# Designing a minibinder against a DUF6265 domain-containing protein

The target is a DUF6265 domain-containing protein from Bacteroidota, and the sequence used here may be one domain of it. The binding site spans several strands and their neighboring loops, with aromatic and other nonpolar side chains set among charged ones. Every structure and binding effect described here is a computational prediction, and none is measured.

Target sequence: MKALNSLTPFLLLGFFLTSCIAQDSMELDFLLGTWKMENKDTYEVWKKEANTFKGQAYKMVNGQKQITETLVIEFRGEDVIYSPTVPDQNDGRAIPFKLNKANKDLLSFENKDHDFPKKIQYKKVSDDKIFVSVLGEGNQGFSYYLMRQ

Starting minibinder, 69 residues: QSEEEKKKLIEYAKQQMKEFLKENNIPIEIVFGNDDGDGAFPSLARLLDDDELKFMLKYFALIKEVSSQ

Backbone model:
């Protein structure tokens, strides 16, 4: 009957998967915090929970928070997926946008099969200022700045 | 001509929306291109209050109607 002389270290596979995840999350860290449009009570807040970024877009109306979007950024293998959910739209289902990594200075989350938007873009202007673009066909749409609070 | 009149109405509507945002110090830049109705309005509306939305809706609806003729 078989000899037990084969010493294979079965415990090594579990350690290779944990070290790579932390590197990708560092490039998104500039989003963390509370952001506001100038001259409007319109906000976007981001926090990190494990390797997931959770965000909310909201307005302040008569001292009360009105959530307009719930936002998630998650890592799915090599892909980074931005998933906004709008109350009362798409049966409450999120619409996924995949990060285009061609320009390291621009977070361009894209879904060419969506009608509008096809791109949602975040550009770091400074530690306290980001530029957001919401773009459709032919890069038509709108953009605005957010200031860190 | 009908095509020239449609273009003028669309440009008028676009100009009215841009002027409204500027006059009210709303720091949103609208990037218009071709005259398609690609549905940008629902996304923009989530950034606006009710009075701003009512104003913008008139001109988005005009652009969409004229572009579909």
């Amino acid at each position: 009957m078989k000899a037990l002389n084969s010493l294979t270290p079965f415990l090594l596979l579990g350690f290779f998967l944990t070290s790579c995840i932390a590197q990708d999350s560092m490039e998104l860290d500039f989003l963390l915090g509370t952001w506001k449009m100038e001259n409007k009570d319109t906000y976007e807040v981001w926090k990190k929970e494990a390797n997931t970024f959770k965000g909310q877009a909201y307005k302040m109306v008569n001292g009360q928070k009105q959530i307009t979007e719930t936002l998630v950024i998650e890592f799915r293998g090599e892909d980074v997926i931005y998933s906004p959910t709008v109350p009362d739209q798409n049966d409450g289902r999120a619409i996924p946008f995949k990060l285009n990594k061609a320009n390291k200075d621009l977070l361009s989350f894209e879904n060419k099969d969506h009608d509008f938007p096809k791109k949602i873009q975040y550009k770091k202007v400074s530690d306290d200022k980001i530029f957001v673009s919401v773009l459709g066909e032919g890069n038509q749409g709108f953009s605005y700045y957010l200031m860190r609070q | 001509q009908s095509e020239e009149e449609k273009k003028k109405l669309i440009e008028y509507a676009k100009q009215q929306m841009k002027e409204f945002l500027k006059e009210n110090n709303i720091p949103i830049e609208i990037v218009f291109g071709n005259d398609d109705g690609d549905g940008a309005f629902p996304s923009l509306a989530r950034l606006l209050d009710d009075d701003e939305l009512k104003f913008m809706l008139k001109y988005f609806a005009l652009i969409k109607e004229v572009s579909s003729q």

In the starting model, a long binder loop runs along the target, pairing its backbone with target G141 and S143. Binder helix 2 lies against target F116, F142 and Y144 and forms a salt bridge with target E69, while helix 3 forms another with target K40.

Each candidate is made from, and compared with, the baseline, meaning the best design so far. Substitutions are always in the binder and carry forward only when a candidate becomes the baseline.

## 1. R46->K

R46->K, compared with the baseline, produces much looser predicted binding. In helix 2, R46 forms the salt bridge with target E69, rests against target T68 and V86, and hydrogen-bonds through the backbone to target K59. With lysine, the binder cannot be placed reliably. The positive charge is unchanged, so the site probably depends on arginine's reach and its flat guanidinium group, which offers several hydrogen bonds at once.

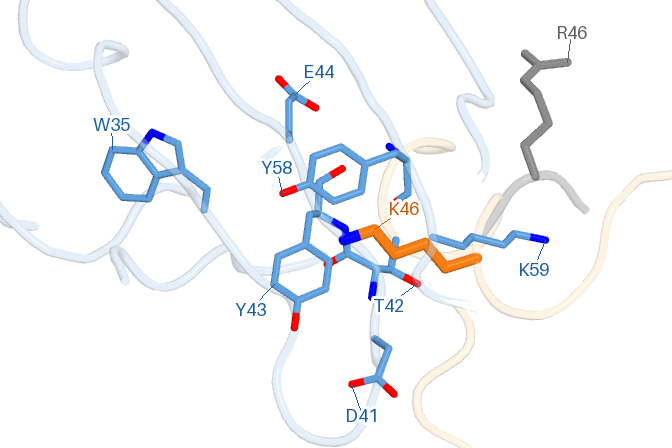
R46->K overlaid on the earlier pose near target T42, E44 and K59, with the old side chain gray, the new one orange and target residues blue. In every panel, a dashed line is a polar contact in that particular model; only those that persist from model to model count as bonds in the text.

## 2. N34->Y

Expected effect on affinity of N34->Y: essentially none. Loop residue N34 only grazes target Q140, and tyrosine finds no lasting partner. A large ring offers little without a surface to bury against. The baseline keeps N34.

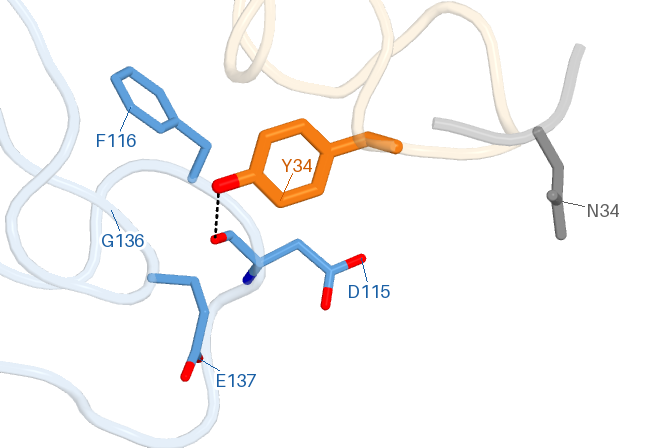
N34->Y near target D115, F116 and E137, with the old binder overlaid on the new pose.

## 3. I28->K

In the model, I28->K renders the binder far less sticky toward the target. I28 extends from the loop onto target M37 and F142, and the lysine variant has no dependable bound position. Methionine and phenylalanine make an oily patch that suits isoleucine, whereas lysine would probably have to bury a charge there or leave the patch uncovered.

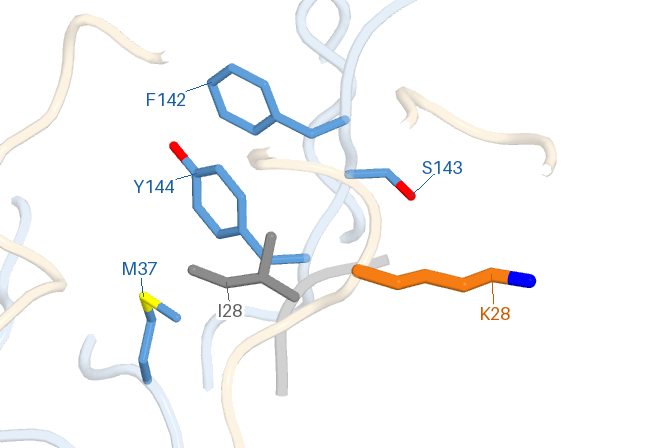
I28->K overlaid on the earlier pose beside target M37, F142 and Y144.

## 4. P27->N, V31->I and K64->I

The candidate carries P27->N, V31->I and K64->I. Predicted verdict: a gain. In the loop, P27 leans on target M37 and E38, while asparagine, which can donate hydrogen bonds as proline cannot, bonds to E38. I31 keeps valine's backbone pairing with target G141, and its slightly larger side chain also reaches target Q140. Position 64, in helix 3, stays clear of the target with either residue.

Elsewhere, binder N25 settles against target N39, and binder L47 against target M37. The loop changes offer a plausible explanation, but no single substitution can be credited. All three enter the new baseline.

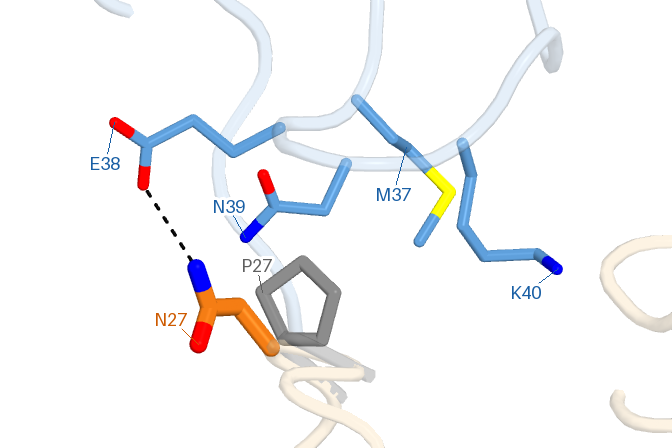
P27->N beside target M37, E38, N39 and K40.

## 5. A45->E

The A45->E variant, built from the baseline, is predicted to be the weaker binder. A45 in helix 2 just brushes target K59. Glutamate might seem a natural partner for that lysine, but it makes a backbone hydrogen bond and no salt bridge. Meanwhile, binder R46 loses its own backbone bond to K59, and binder I31 comes off target Q140. The new bond seems to displace better contacts, and A45 stays.

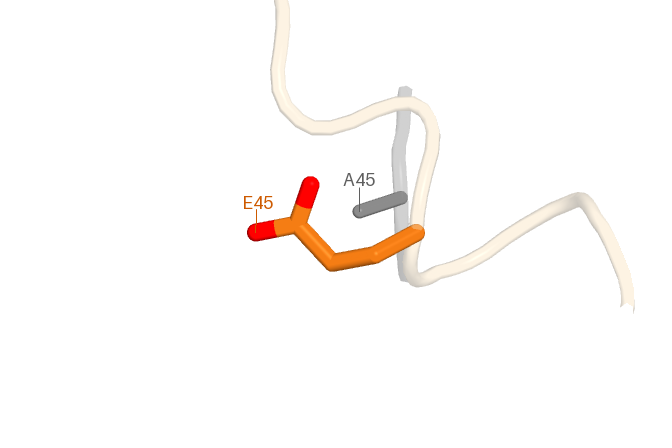
A45->E, with no target residue close enough to be drawn.

## 6. I26->V, E29->Y and R46->K

Taken together, I26->V, E29->Y and R46->K appear to strongly disfavor binding in the prediction. In the baseline loop, I26 has marginal contact with target K40 and E29 pairs backbones with target S143, while R46 holds the salt bridge to target E69. The variant's placement is too uncertain to assign contacts. R46->K alone was very damaging in candidate 1 and could account for this, which leaves the two loop substitutions unjudged.

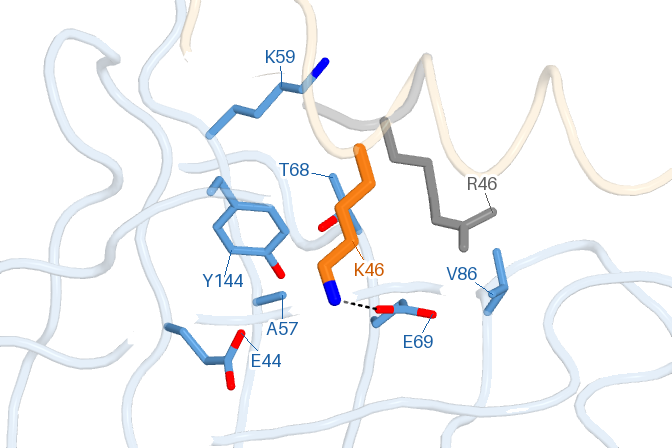
R46->K among target K59, T68, E69 and V86.

## 7. E29->L, P42->I and E52->I

Relative to the baseline, E29->L, P42->I and E52->I produce much looser predicted binding, and the complex becomes uncertain. E29 contributes its backbone pairing with target S143, P42 in helix 2 skims target Q89, and E52 in helix 3 forms the salt bridge with target K40. Isoleucine cannot make that bridge, and removing proline may alter the shape of helix 2. Either could contribute, as could the change at 29.

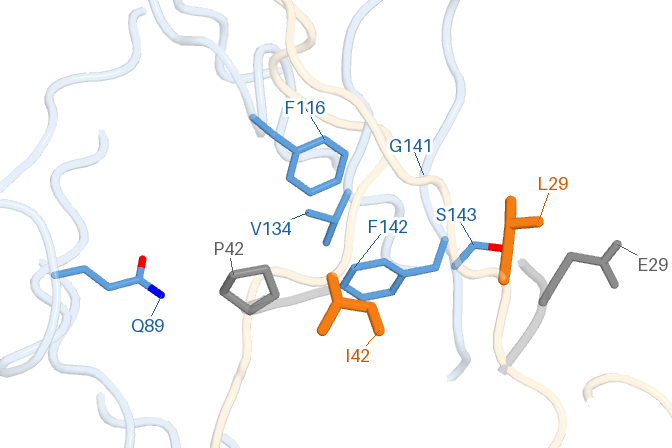
E29->L and P42->I overlaid on the earlier pose near target Q89, F116, F142 and S143.

## 8. E19->Q

Effect on affinity of E19->Q: little or none expected. This helix 1 position has no persistent contact with the target, charged or uncharged. Binder N25 no longer rests against target N39, apparently at little cost. The baseline keeps E19.

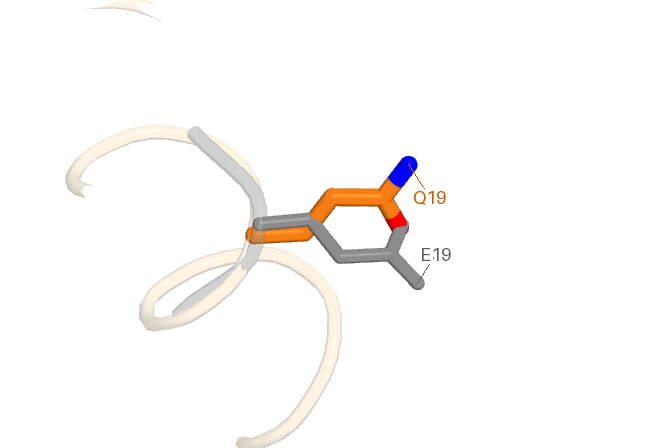
E19->Q, with no target residue near enough to be shown.

## 9. M17->A, A40->Q and S43->A

M17->A, A40->Q and S43->A leave the modelled binder about as sticky toward the target as before. Position 17 in helix 1 is off the interface either way. In helix 2, Q40 keeps alanine's contact with target F116 and extends to target G141. A43 sits against target F116 and F142 just as serine does, which suggests that the hydroxyl is dispensable there. Binder N25 again slips off target N39. The effects could be individually small or could cancel, and none of the substitutions is kept.

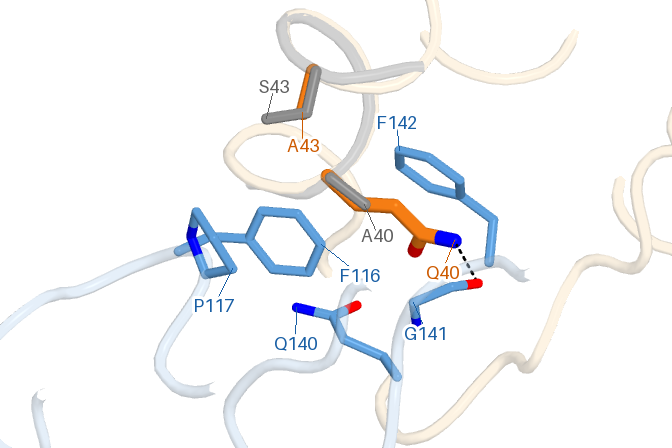
A40->Q and S43->A beside target F116, P117, G141 and F142.

## 10. N27->P, A40->Q and P42->Q

This candidate combines N27->P, A40->Q and P42->Q. Predicted verdict: a large loss. Restoring proline at 27 removes the hydrogen bond to target E38, without recovering the contacts it had at the start. Binder Q40 misses target F116, and Q42, like proline, only skims target Q89. Binder R46 loses its contact with target V86 and its backbone bond to target K59, which bonds to binder A45 instead.

Helix 2 appears to have shifted. P42->Q is a suspect, since P27 and Q40 each occur in other designs that keep the helix against F116, but it is not tested alone.

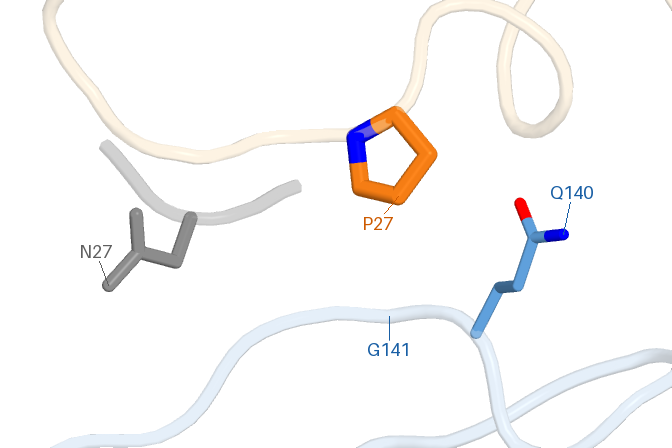
N27->P near target Q140 and G141, with the old binder overlaid on the new pose.

## 11. L48->R

Built from the baseline, the L48->R variant is expected to be by far the weaker binder, and the model cannot settle where it sits. L48, in the loop after helix 2, makes a backbone hydrogen bond to target K59. Arginine has the same backbone, so that contact alone does not explain the loss. A positive charge near K59 may be repelled, or leucine may be needed to support the binder's own fold.

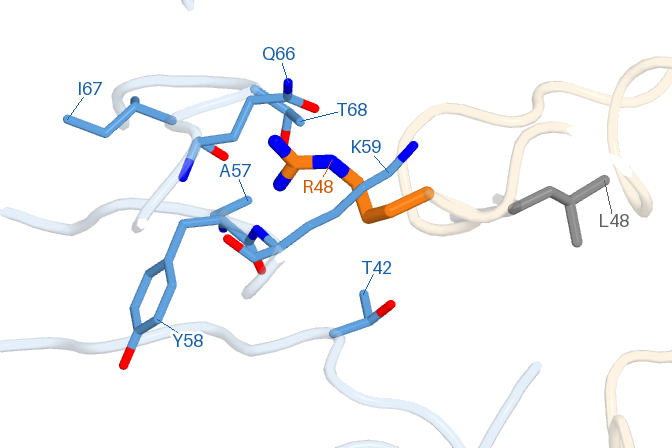
L48->R overlaid on the earlier pose near target T42, K59, Q66 and T68.

## 12. F32->I

Taken on its own, F32->I is predicted to disfavor binding. Loop residue F32 has only a glancing contact with target Q140, and isoleucine makes similarly light contacts with Q140 and G141. Binder N25 loses its fit against target N39, but that also happens in neutral candidates. The contacts leave the decline unexplained, though the ring may help hold the loop in shape. F32 is retained.

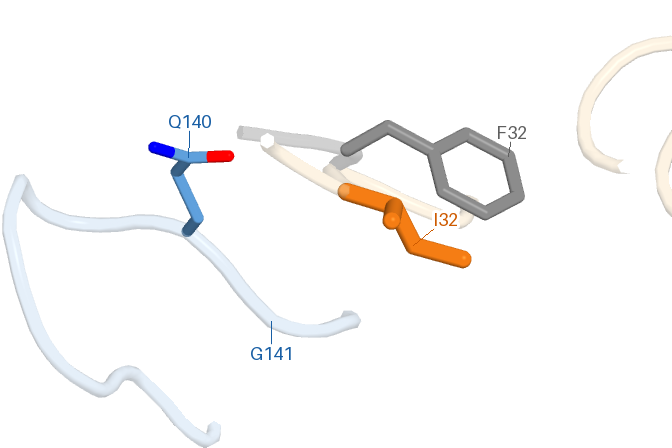
F32->I beside target Q140 and G141.

## 13. I26->V, A45->L and L47->A

I26->V, A45->L and L47->A produce far looser computed binding than the baseline, with no trustworthy docked structure. I26 and A45 are peripheral, lightly touching target K40 and K59, respectively. L47 in helix 2, by contrast, nestles against target M37, F142 and Y144. Alanine would leave much of that hydrophobic surface uncovered, making it the likeliest cause, although added bulk at 45 could also interfere.

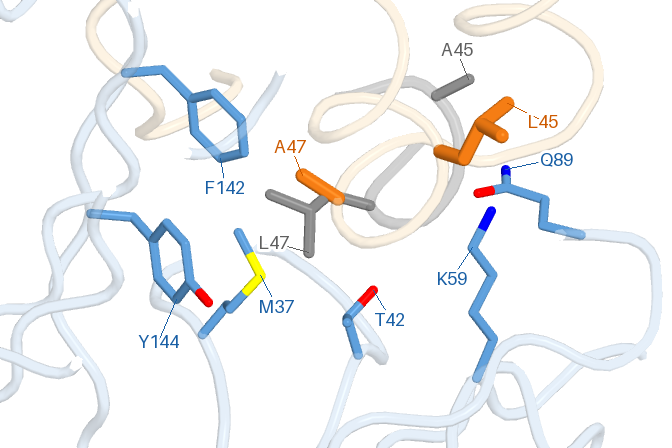
L47->A and A45->L with target M37, K59, Q89, F142 and Y144.

## 14. L53->A

Expected effect on affinity of L53->A: beneficial. Neither leucine nor alanine at this helix 3 position makes a sustained contact with the target, so the benefit is presumably indirect. A small, helix-favoring residue may let the helix sit better, including neighboring E52, which bridges to target K40. This candidate becomes the baseline.

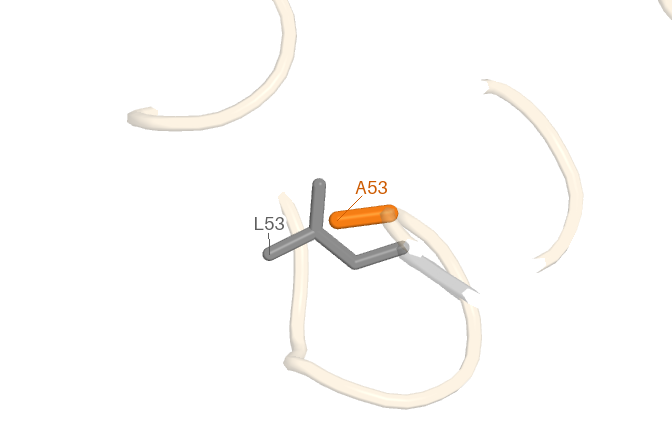
L53->A, with no target residue within drawing distance.

## 15. A40->Q

A40->Q renders the binder no more or less sticky toward the target in the prediction. As in candidate 9, glutamine keeps the contact with target F116 and adds one with target G141. The extra contact may just offset the cost of confining a flexible, polar side chain. The baseline keeps A40.

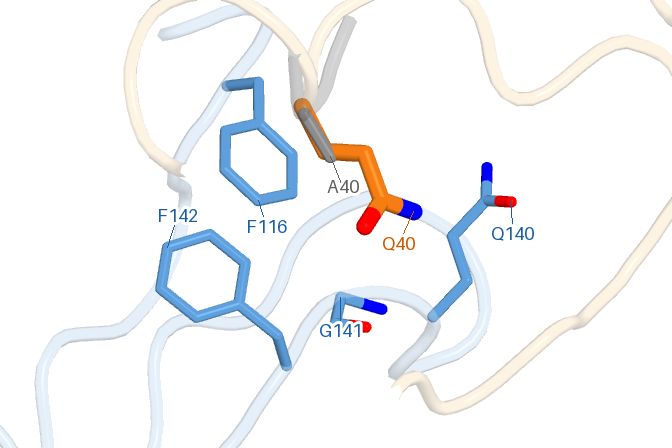
A40->Q beside target F116, Q140, G141 and F142.

## 16. E29->F, F32->L and L47->A

The substitutions here are E29->F, F32->L and L47->A. Predicted verdict: a large loss, with the binder's position unresolved. In the baseline, E29 pairs with target S143 and F32 grazes target Q140. L47 covers target M37, F142 and Y144 and also makes a backbone hydrogen bond to target T42. Trimming L47 is again a plausible cause, but the earlier loss from replacing F32 suggests that the loop may share the blame.

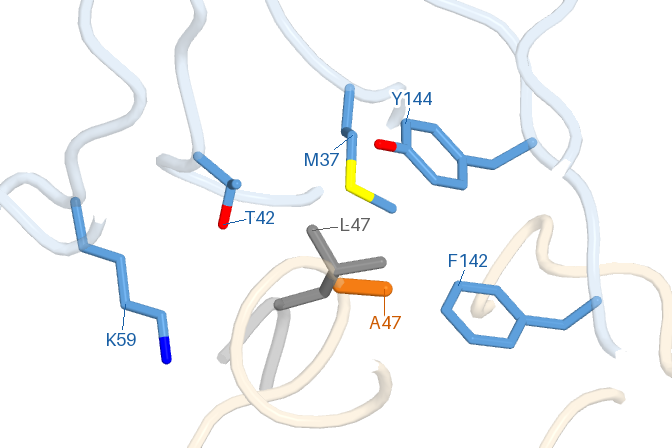
L47->A among target M37, T42, F142 and Y144.

## 17. E29->K, S43->G and L48->F

The variant built from the baseline with E29->K, S43->G and L48->F is predicted to be much the weaker binder, and yields no credible complex. E29 and L48 bond through the backbone to target S143 and K59, respectively, while S43 lies against target F116 and F142. Glycine removes the side chain facing those rings and tends to destabilize helices. The charge reversal at 29 and the bulkier ring at 48 may also matter, and their effects cannot be separated.

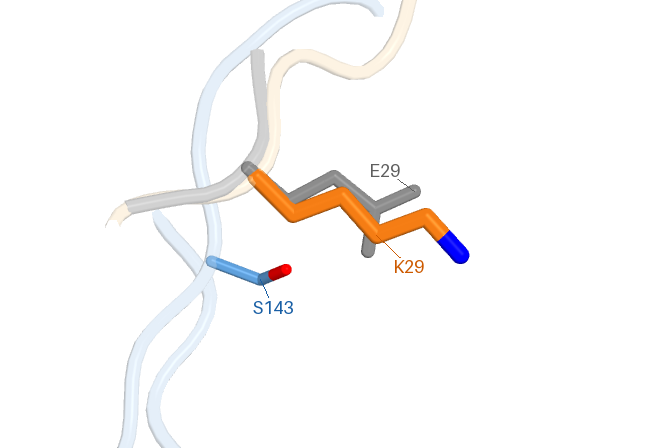
E29->K beside target S143.

## 18. E29->F, N34->T and L47->E

As a set, E29->F, N34->T and L47->E appear to strongly disfavor binding in the model, which finds no reliable arrangement for the pair. N34 has only slight contact with target Q140 and tolerated tyrosine earlier, so it is the least likely cause. L47->E would put a carboxylate against target M37, F142 and Y144, where burying a charge should be costly. E29->F, at the backbone pairing with target S143, may add to the damage.

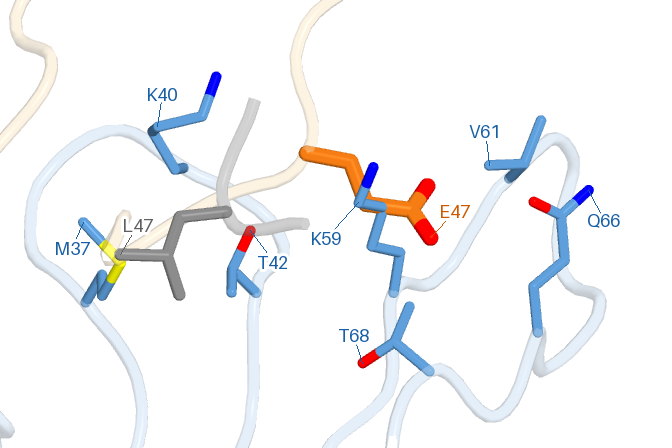
L47->E overlaid on the earlier pose near target M37, K40, T42 and K59.

## The best design

The best design overall is candidate 14, which carries P27->N, V31->I, L53->A and K64->I. Its predicted binding is far better than that of the starting design, and its interface is modelled with confidence. In this model, binder D49 joins E52 in forming salt bridges with target K40.

Final sequence: QSEEEKKKLIEYAKQQMKEFLKENNINIEIIFGNDDGDGAFPSLARLLDDDEAKFMLKYFALIIEVSSQ

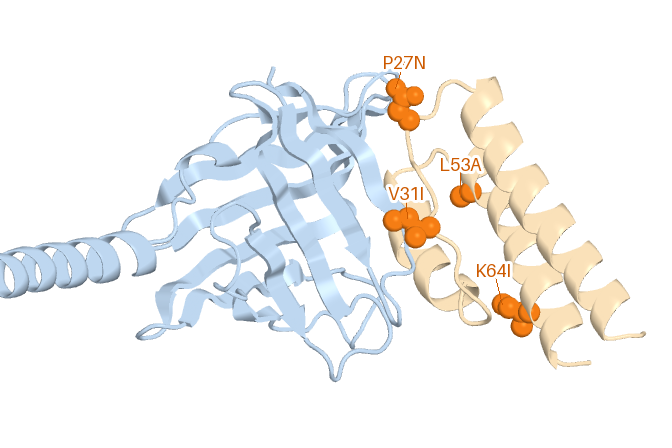
The whole final complex, with the target pale blue, the binder pale orange and side chains that differ from the start as orange spheres.

## What this target wants from a binder

The predictions favor hydrophobic cover for target M37, F142 and Y144, supplied by binder I28, L44 and L47. Lysine at 28 is strongly disfavored. So is every candidate that shrinks or charges L47, though each has other substitutions too. Against target F116, alanine or glutamine fits at binder position 40, and serine or alanine at 43.

They also favor arginine at binder position 46, facing target E69, where lysine is no substitute. Acidic residues at 49 and 52 complement target K40. Near target K59, binder A45 is preferred to glutamate and L48 to arginine.

Along the binder loop, the favored arrangement keeps the backbone bonds from positions 29 and 31 to target S143 and G141. It includes N27 bonding to target E38 and I31 reaching target Q140, although their benefit is seen only together with K64->I. E29 and P42 are best left alone: every candidate replacing either fares far worse, but neither is changed in isolation.

Finally, residues with little target contact can still count, as the predictions prefer phenylalanine to isoleucine at 32 and alanine to leucine at 53. Binder positions 19 and 34 appear indifferent to the single substitutions tried.